A methionine sits in the middle of a helical patch on an adenine methyltransferase from Flavobacteriales, with other hydrophobic side chains beside it and charged ones around the rim. That patch is the target site for a 63-residue minibinder.

Target sequence: MAIHEAKGKSDEWYTPKYVFDALEIEFDLDVASPVQKTDVPCGDIITSNSLEKDWFGFVWMNPPWCSTKDKMGWIVKFVKHGKGIGLMPDSTSSEWWQYFANNCDALLFTNHRIKFIRPDGTKGDNPANGTTLFAISEKAVNALKKAEENGLGKLFYPVKK

Starting binder: MSRREELRRLAEAEEDAIIKILGEALAEAAAEEDLEEIIEAVKNKDIDALVQAFFREMRRRQQ

Predicted complex (target, then binder):
Amino acid sequence: MAIHEAKGKSDEWYTPKYVFDALEIEFDLDVASPVQKTDVPCGDIITSNSLEKDWFGFVWMNPPWCSTKDKMGWIVKFVKHGKGIGLMPDSTSSEWWQYFANNCDALLFTNHRIKFIRPDGTKGDNPANGTTLFAISEKAVNALKKAEENGLGKLFYPVKK
Amino acid sequence: MSRREELRRLAEAEEDAIIKILGEALAEAAAEEDLEEIIEAVKNKDIDALVQAFFREMRRRQQ
Repeated sequence: MAIHEAKGKSDEWYTPKYVFDALEIEFDLDVASPVQKTDVPCGDIITSNSLEKDWFGFVWMNPPWCSTKDKMGWIVKFVKHGKGIGLMPDSTSSEWWQYFANNCDALLFTNHRIKFIRPDGTKGDNPANGTTLFAISEKAVNALKKAEENGLGKLFYPVKK
Repeated sequence: MSRREELRRLAEAEEDAIIKILGEALAEAAAEEDLEEIIEAVKNKDIDALVQAFFREMRRRQQ
């Protein structure tokens, strides 16, 4: 099975540009781009086999919707990498979500359900879940602060003890 | 060789990316009492067991 296979037609869904406009930041690497060209303001992309490849620089991670096992692979690699912003569906009572929250520096809950962009450029339907941005490193935390100022959502800091 | 070093070496040799990622991180973070179970999970390619080891570590830190 090819690694780009996802539920329905959503393996190529894009984060809309206004999210990146609110963050006011550039990334070095998009670790989970569904296509070669992306609206993520980044220098490089990984389109396949990302967990097997080296990550570098300040990363954007919007992984495909996947099982808890796959999510933990993405999350643990992101936490070890230690500098970037991750976007995950809201599942606040799930152990994988709690693990991510306990290992990041800041969270931003988006104030709406983002309509992700289909490959043909049209907006998708209302998603089943809201989303959270997870930040690790000072650069990422500052981007979430800017996003809150720009109205993308509400910023929280996890207790680190 | 210690159990922690054994786990680290087993995980570094793993071809499955998820097992490698989880195993290497557990080699750094897991409590000593869990290492034998985690080593067995890596040998058996048991991703579920590795994930449960992470959740158990998280629960310990919340105590």

Every structure here is computed, and every verdict on binding comes from a prediction rather than a measurement.

The binder presents two helices. From helix 2, Leu22 touches that central methionine, the target's Met72, while from helix 4, Val51, Phe54 and Phe55 gather around it. A script picks the mutations and applies them to the best design so far, the incumbent.

## Design 1: Glu28Gln/Gln62His

The binder's Glu28 has no lasting contact with the target, and its Gln62 only grazes target Asn102. If I had to sum up the prediction for Glu28Gln/Gln62His in a word, it'd be worse. Gln28 finds no partner either, and His62 brushes target Lys161. Such faint contacts don't explain the loss, and the starting design stays.

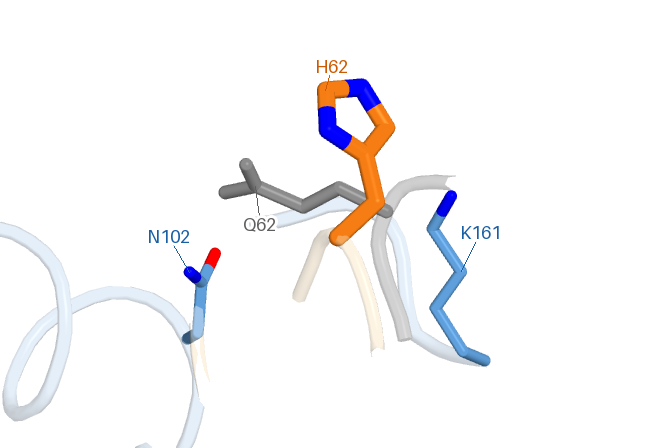
Gln62His near target Asn102 and Lys161, with the old side chain in gray, the new one in orange and target residues in blue. Dashes in these pictures mark polar contacts in a single prediction; the text follows the consensus of the predictions, so the two can differ.

## Design 2: Ile18Asp/Glu24Trp

On helix 2, Ile18 rests against target Asp70, and Glu24 forms a salt bridge with target Lys80. The complex bearing Ile18Asp/Glu24Trp is likely far looser than the incumbent's. No reliable binding arrangement emerges. Placing one acid beside another could be responsible, as could giving up the salt bridge.

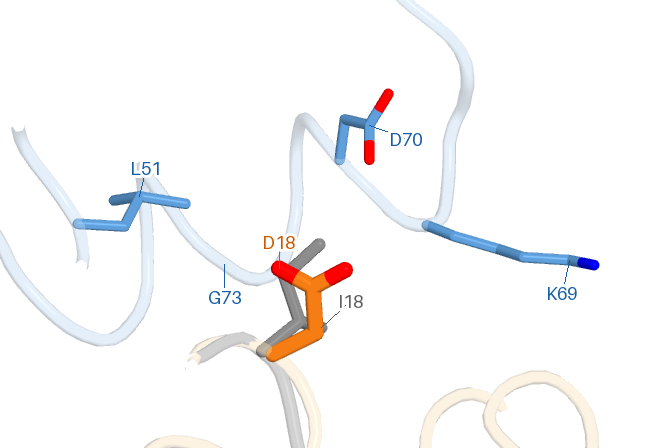
Ile18Asp laid onto the earlier design's pose, with target Leu51, Lys69, Asp70 and Gly73.

## Design 3: Ala17Pro/Met58Leu

Ala17 lies against the target's Leu51 and Glu52, and Met58 against its Glu95, Gln98 and Tyr99. Where Ala17Pro/Met58Leu is made, predicted affinity climbs, and both mutations carry forward.

Pro17 keeps alanine's partners, Leu58 trades Glu95 for Asn102, and the binder's Gln62 gains a hydrogen bond to target Gln98. Proline often strains a helix, but its compact ring may fit snugly here. The gain could equally come from the rearrangement around Leu58.

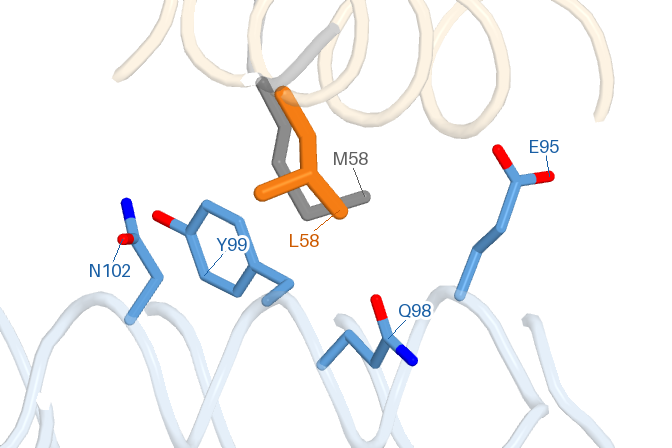
Met58Leu beside target Glu95, Gln98, Tyr99 and Asn102.

## Design 4: Glu28Tyr/Arg59Asp

In the incumbent, Glu28 skims target Lys80, and Arg59 makes a salt bridge with target Glu95. The likely effect of Glu28Tyr/Arg59Asp is that binding gets much weaker. The binder can't be placed with confidence. I suspect the charge reversal, which would turn attraction to Glu95 into repulsion, though the tyrosine may contribute.

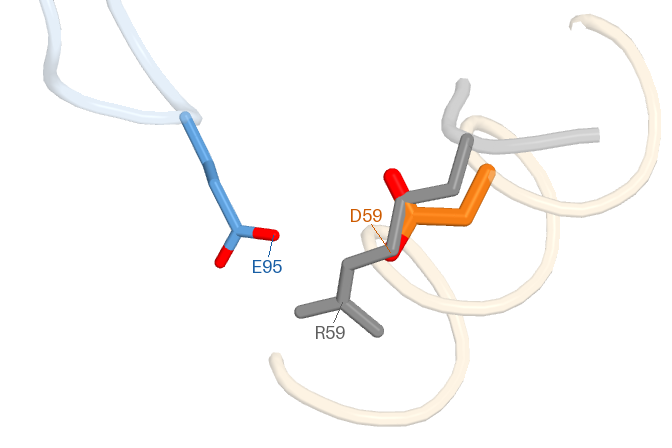
Arg59Asp with target Glu95.

## Design 5: Ile47Lys/Arg59Pro

Both positions are on helix 4, where Ile47 leans on target Lys69 and Arg59 pairs with target Glu95. In brief, the forecast for Ile47Lys/Arg59Pro is far worse.

Lys47 still meets Lys69, but Pro59 holds on to nothing. Nearby, Leu58 loses target Gln98 and Asn102, and Gln62 loses its hydrogen bond. Proline lacks the backbone NH that a helix relies on, so it may distort this whole stretch.

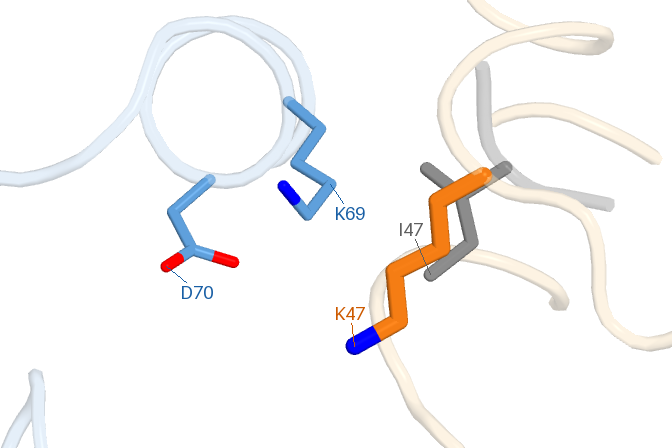
Ile47Lys next to target Lys69 and Asp70.

## Design 6: Gln52Glu

The binder's Gln52, on helix 4, makes no consistent contact with the target. With Gln52Glu, the complex is likely tighter, and this design becomes the incumbent.

The new glutamate sits near target Glu95, a like charge that would ordinarily repel it. As the only mutation it earns the credit, but the contacts don't say why it helps.

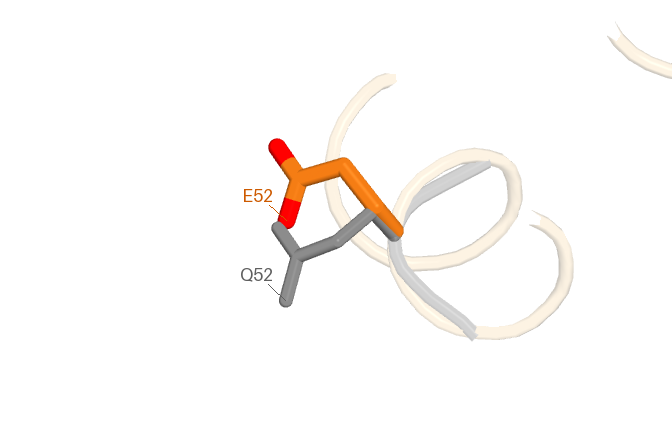
Gln52Glu, with no target residue close enough to draw.

## Design 7: Phe54Asn/Phe55Pro

Phe54 covers the target's Met72, Val76 and Tyr99, while Phe55 nestles among its Thr68, Met72, Glu95 and Trp96. Once Phe54Asn/Phe55Pro is made, modelled affinity falls steeply.

Both replacements make only glancing contacts, and Leu58 loses target Gln98. A small polar side chain and a helix breaker probably leave much of the hydrophobic centre uncovered.

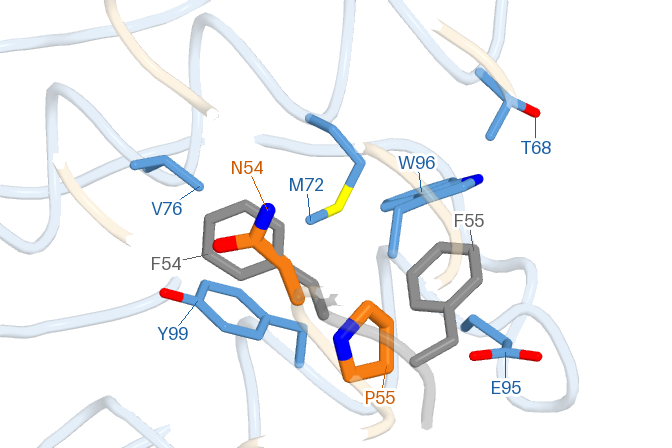
Phe54Asn/Phe55Pro among target Thr68, Met72, Val76, Glu95, Trp96 and Tyr99.

## Design 8: Ala25Tyr/Arg59Val

Ala25, on helix 2, just reaches target Val76, and Arg59 bridges to target Glu95. The expected effect of Ala25Tyr/Arg59Val is much weaker binding. There is no dependable model of the complex to inspect. Valine can't form the salt bridge, and tyrosine may be too large for alanine's place.

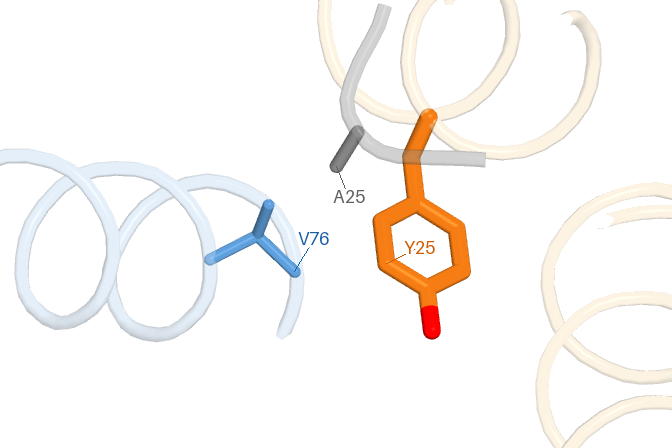
Ala25Tyr beside target Val76.

## Design 9: Pro17Asp/Arg59Tyr

Pro17 sits against target Leu51 and Glu52, while Arg59 offsets the charge of target Glu95. My summary of the prediction for Pro17Asp/Arg59Tyr is much worse. The binder's position becomes uncertain. Plausibly both helices suffer, one bringing an acid toward the target's Glu52 and the other losing its ion pair.

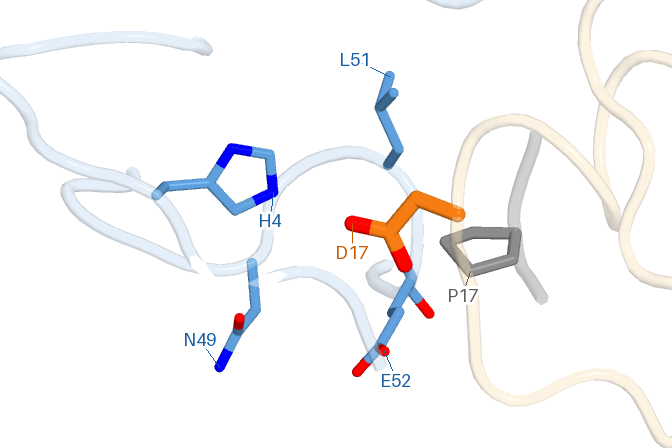
Pro17Asp with target His4, Asn49, Leu51 and Glu52.

## Design 10: Phe54Leu/Arg59Pro

Phe54 spans target Met72, Val76 and Tyr99, and Arg59 engages target Glu95. The complex carrying Phe54Leu/Arg59Pro is likely much looser than the incumbent's.

Leu54 retains only Tyr99, and Pro59 has no stable partner. Phe55 shifts from target Thr68 to Tyr99, and Ile18 leaves target Asp70. Both designs containing Pro59 fare badly, so this says little about leucine itself.

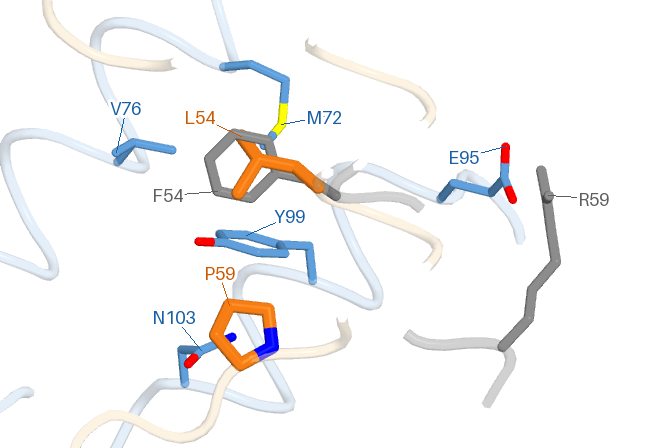
Phe54Leu/Arg59Pro with target Met72, Val76, Glu95, Tyr99 and Asn103.

## Design 11: Arg61Gln/Gln62Asn

Near the binder's C-terminus, Arg61 brushes target Lys161, and Gln62 lightly touches target Gln98 and Asn102. With Arg61Gln/Gln62Asn, computed affinity drops sharply.

Both new residues graze Lys161. Further in, Val51 loses target Met72 and Leu58 loses target Gln98, which suggests that the tail influences how helix 4 seats.

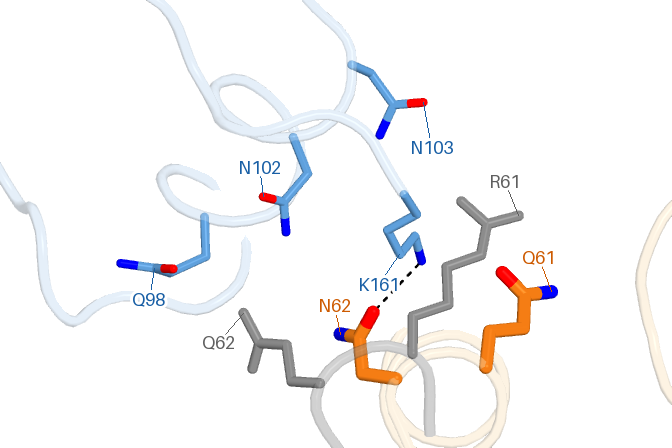
Arg61Gln/Gln62Asn near target Gln98, Asn102, Asn103 and Lys161.

## Design 12: Pro17Arg/Ile47Leu

Pro17 contacts the target's Leu51 and Glu52, and Ile47 its Lys69. The likely result of Pro17Arg/Ile47Leu is that binding gets far weaker.

Both replacements keep the same partners, so the contacts leave this unexplained. Shape may matter, since arginine is long and flexible and leucine branches at a different carbon from isoleucine.

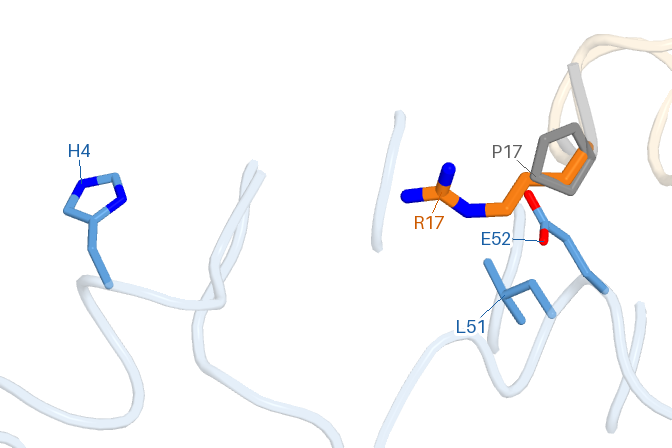
Pro17Arg beside target His4, Leu51 and Glu52.

## Design 13: Ala25Leu/Arg59Leu

Ala25 is at the edge of target Val76, and Arg59 is paired with target Glu95. Put briefly, Ala25Leu/Arg59Leu is predicted to be far worse. No convincing complex forms in the model. Leucine suits a helix, so the missing charge at 59 or crowding at 25 seems likelier than a damaged backbone.

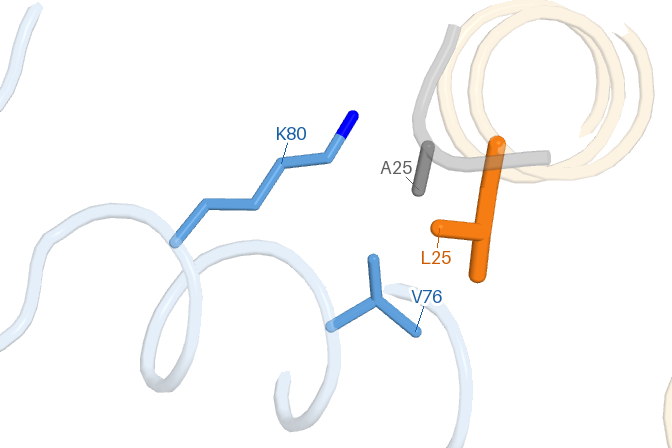
Ala25Leu near target Val76 and Lys80.

## Design 14: Pro17Lys/Asp48Glu

Pro17 rests on target Leu51 and Glu52, while Asp48 makes slight contact with target Lys69. The target likely holds the Pro17Lys/Asp48Glu binder far more loosely than the incumbent.

The placement is too uncertain to read contacts from. Charges of both signs at 17 have now accompanied large losses, hinting at a preference for compact nonpolar residues, though each came with a second mutation.

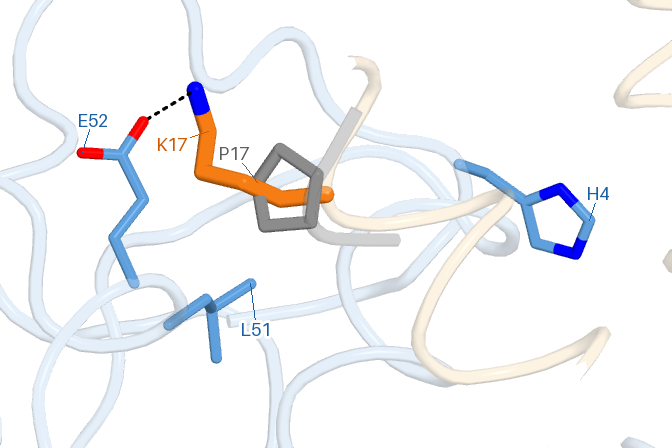
Pro17Lys with target His4, Leu51 and Glu52.

## Design 15: Ile47Asp/Phe55Arg

Ile47 lies along target Lys69, and Phe55 fits among target Thr68, Met72, Glu95 and Trp96. Where Ile47Asp/Phe55Arg is made, predicted affinity plunges.

Asp47 stays against Lys69, but Arg55 keeps only Glu95. The binder's Val51 now touches that glutamate too, while Arg59 loses its salt bridge to it. Arginine probably replaces the ring's hydrophobic surface poorly, and may also compete with Arg59.

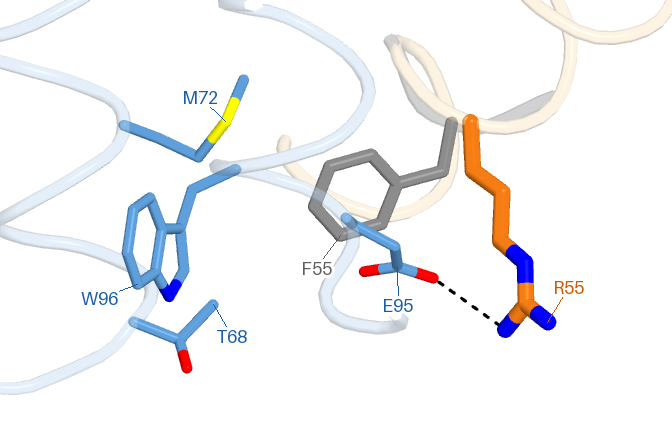
Phe55Arg among target Thr68, Met72, Glu95 and Trp96.

## Design 16: Phe54Ile/Leu58Met

Phe54 touches the target's Met72, Val76 and Tyr99, and Leu58, one turn along, touches its Gln98, Tyr99 and Asn102. The likely effect of Phe54Ile/Leu58Met is that binding gets stronger, and both mutations are kept.

Ile54 holds Met72 and Tyr99, so an aromatic ring isn't required here. Met58 restores the starting residue and its contacts with Glu95, Gln98 and Tyr99. The two may fit well together around Tyr99, but their contributions can't be separated.

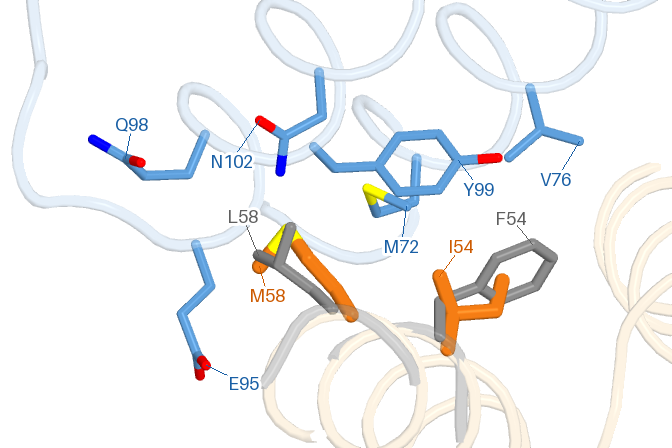
Phe54Ile/Leu58Met with target Met72, Val76, Glu95, Gln98, Tyr99 and Asn102.

## Design 17: Lys43Glu

Lys43 is on helix 3 and has no regular partner on the target. If I had to give the prediction for Lys43Glu one word, it'd be neutral. Glu43 has no partner either, which probably explains why reversing the charge matters so little. The incumbent keeps its lysine.

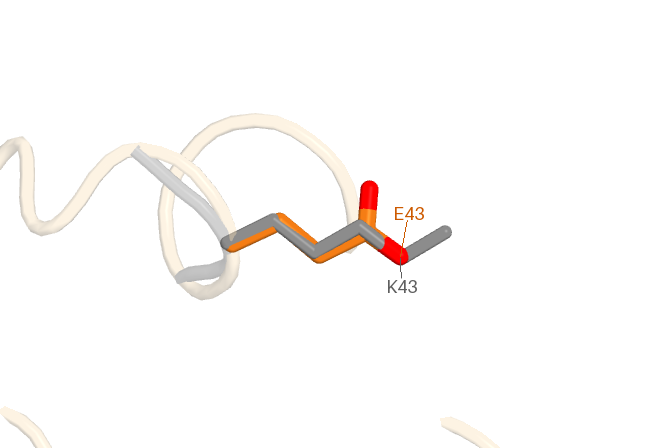
Lys43Glu, with no target residue near enough to show.

## Design 18: Ile47Val/Val51Arg

Ile47 and Val51 both press on target Lys69, and Val51 also meets target Met72. The complex with Ile47Val/Val51Arg is likely much looser than the incumbent's.

Val47 keeps Lys69, while Arg51 touches target Thr68 and Met72 and forms a salt bridge with Glu95. However, the binder's Ile18, Asp48 and Phe55 lose their contacts with Asp70, Lys69 and Thr68, respectively. Making room for arginine may cost more than its salt bridge returns.

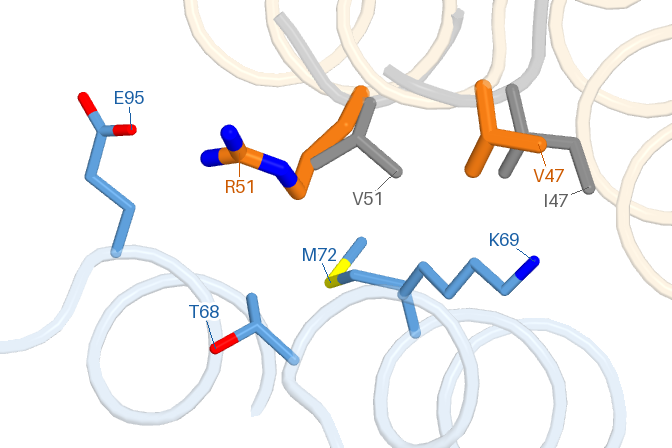
Ile47Val/Val51Arg beside target Thr68, Lys69, Met72 and Glu95.

## What this target wants

The best overall is design 16, which has a confidently modelled interface and is predicted to bind far better than the start. Its net change is Ala17Pro/Gln52Glu/Phe54Ile.

Final binder: MSRREELRRLAEAEEDPIIKILGEALAEAAAEEDLEEIIEAVKNKDIDALVEAIFREMRRRQQ

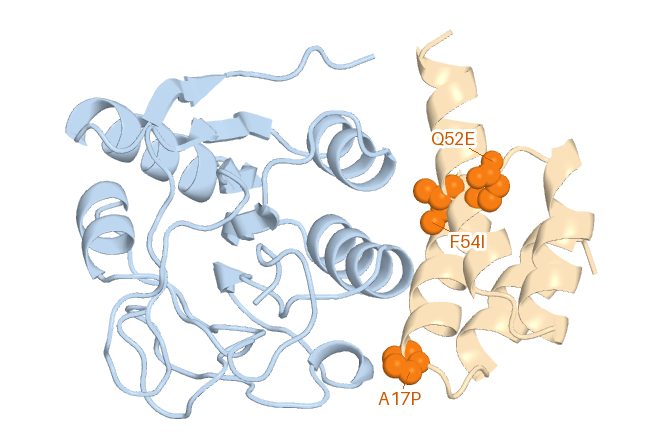
The whole final complex, with the target in pale blue, the binder in pale orange and side chains that differ from the start as orange spheres.

The predictions favor hydrophobic cover for the target's Met72 and its neighbours. On binder helix 4, that means a small Val51, an aromatic Phe55, and Ile54 paired with Met58, with Ile47 lying against target Lys69. On helix 2, it means a compact residue such as proline at 17, followed by Ile18, Ile21 and Leu22. The case for the last two rests on modelled contacts alone.

At the rim, they favor keeping Arg59 opposite target Glu95 and Glu24 opposite target Lys80. Every design that replaces Arg59 fares far worse, although each carries another mutation. They also favor glutamate at binder position 52, for no evident reason, and leaving Arg61 and Gln62 in place.

The changes to avoid are inferred from paired mutations, so they are less certain: proline within helix 4, charged residues at 17, 18, 47, 51 or 55, and possibly bulk at 25. A new salt bridge appears to be a poor trade if it unsettles the packing around it.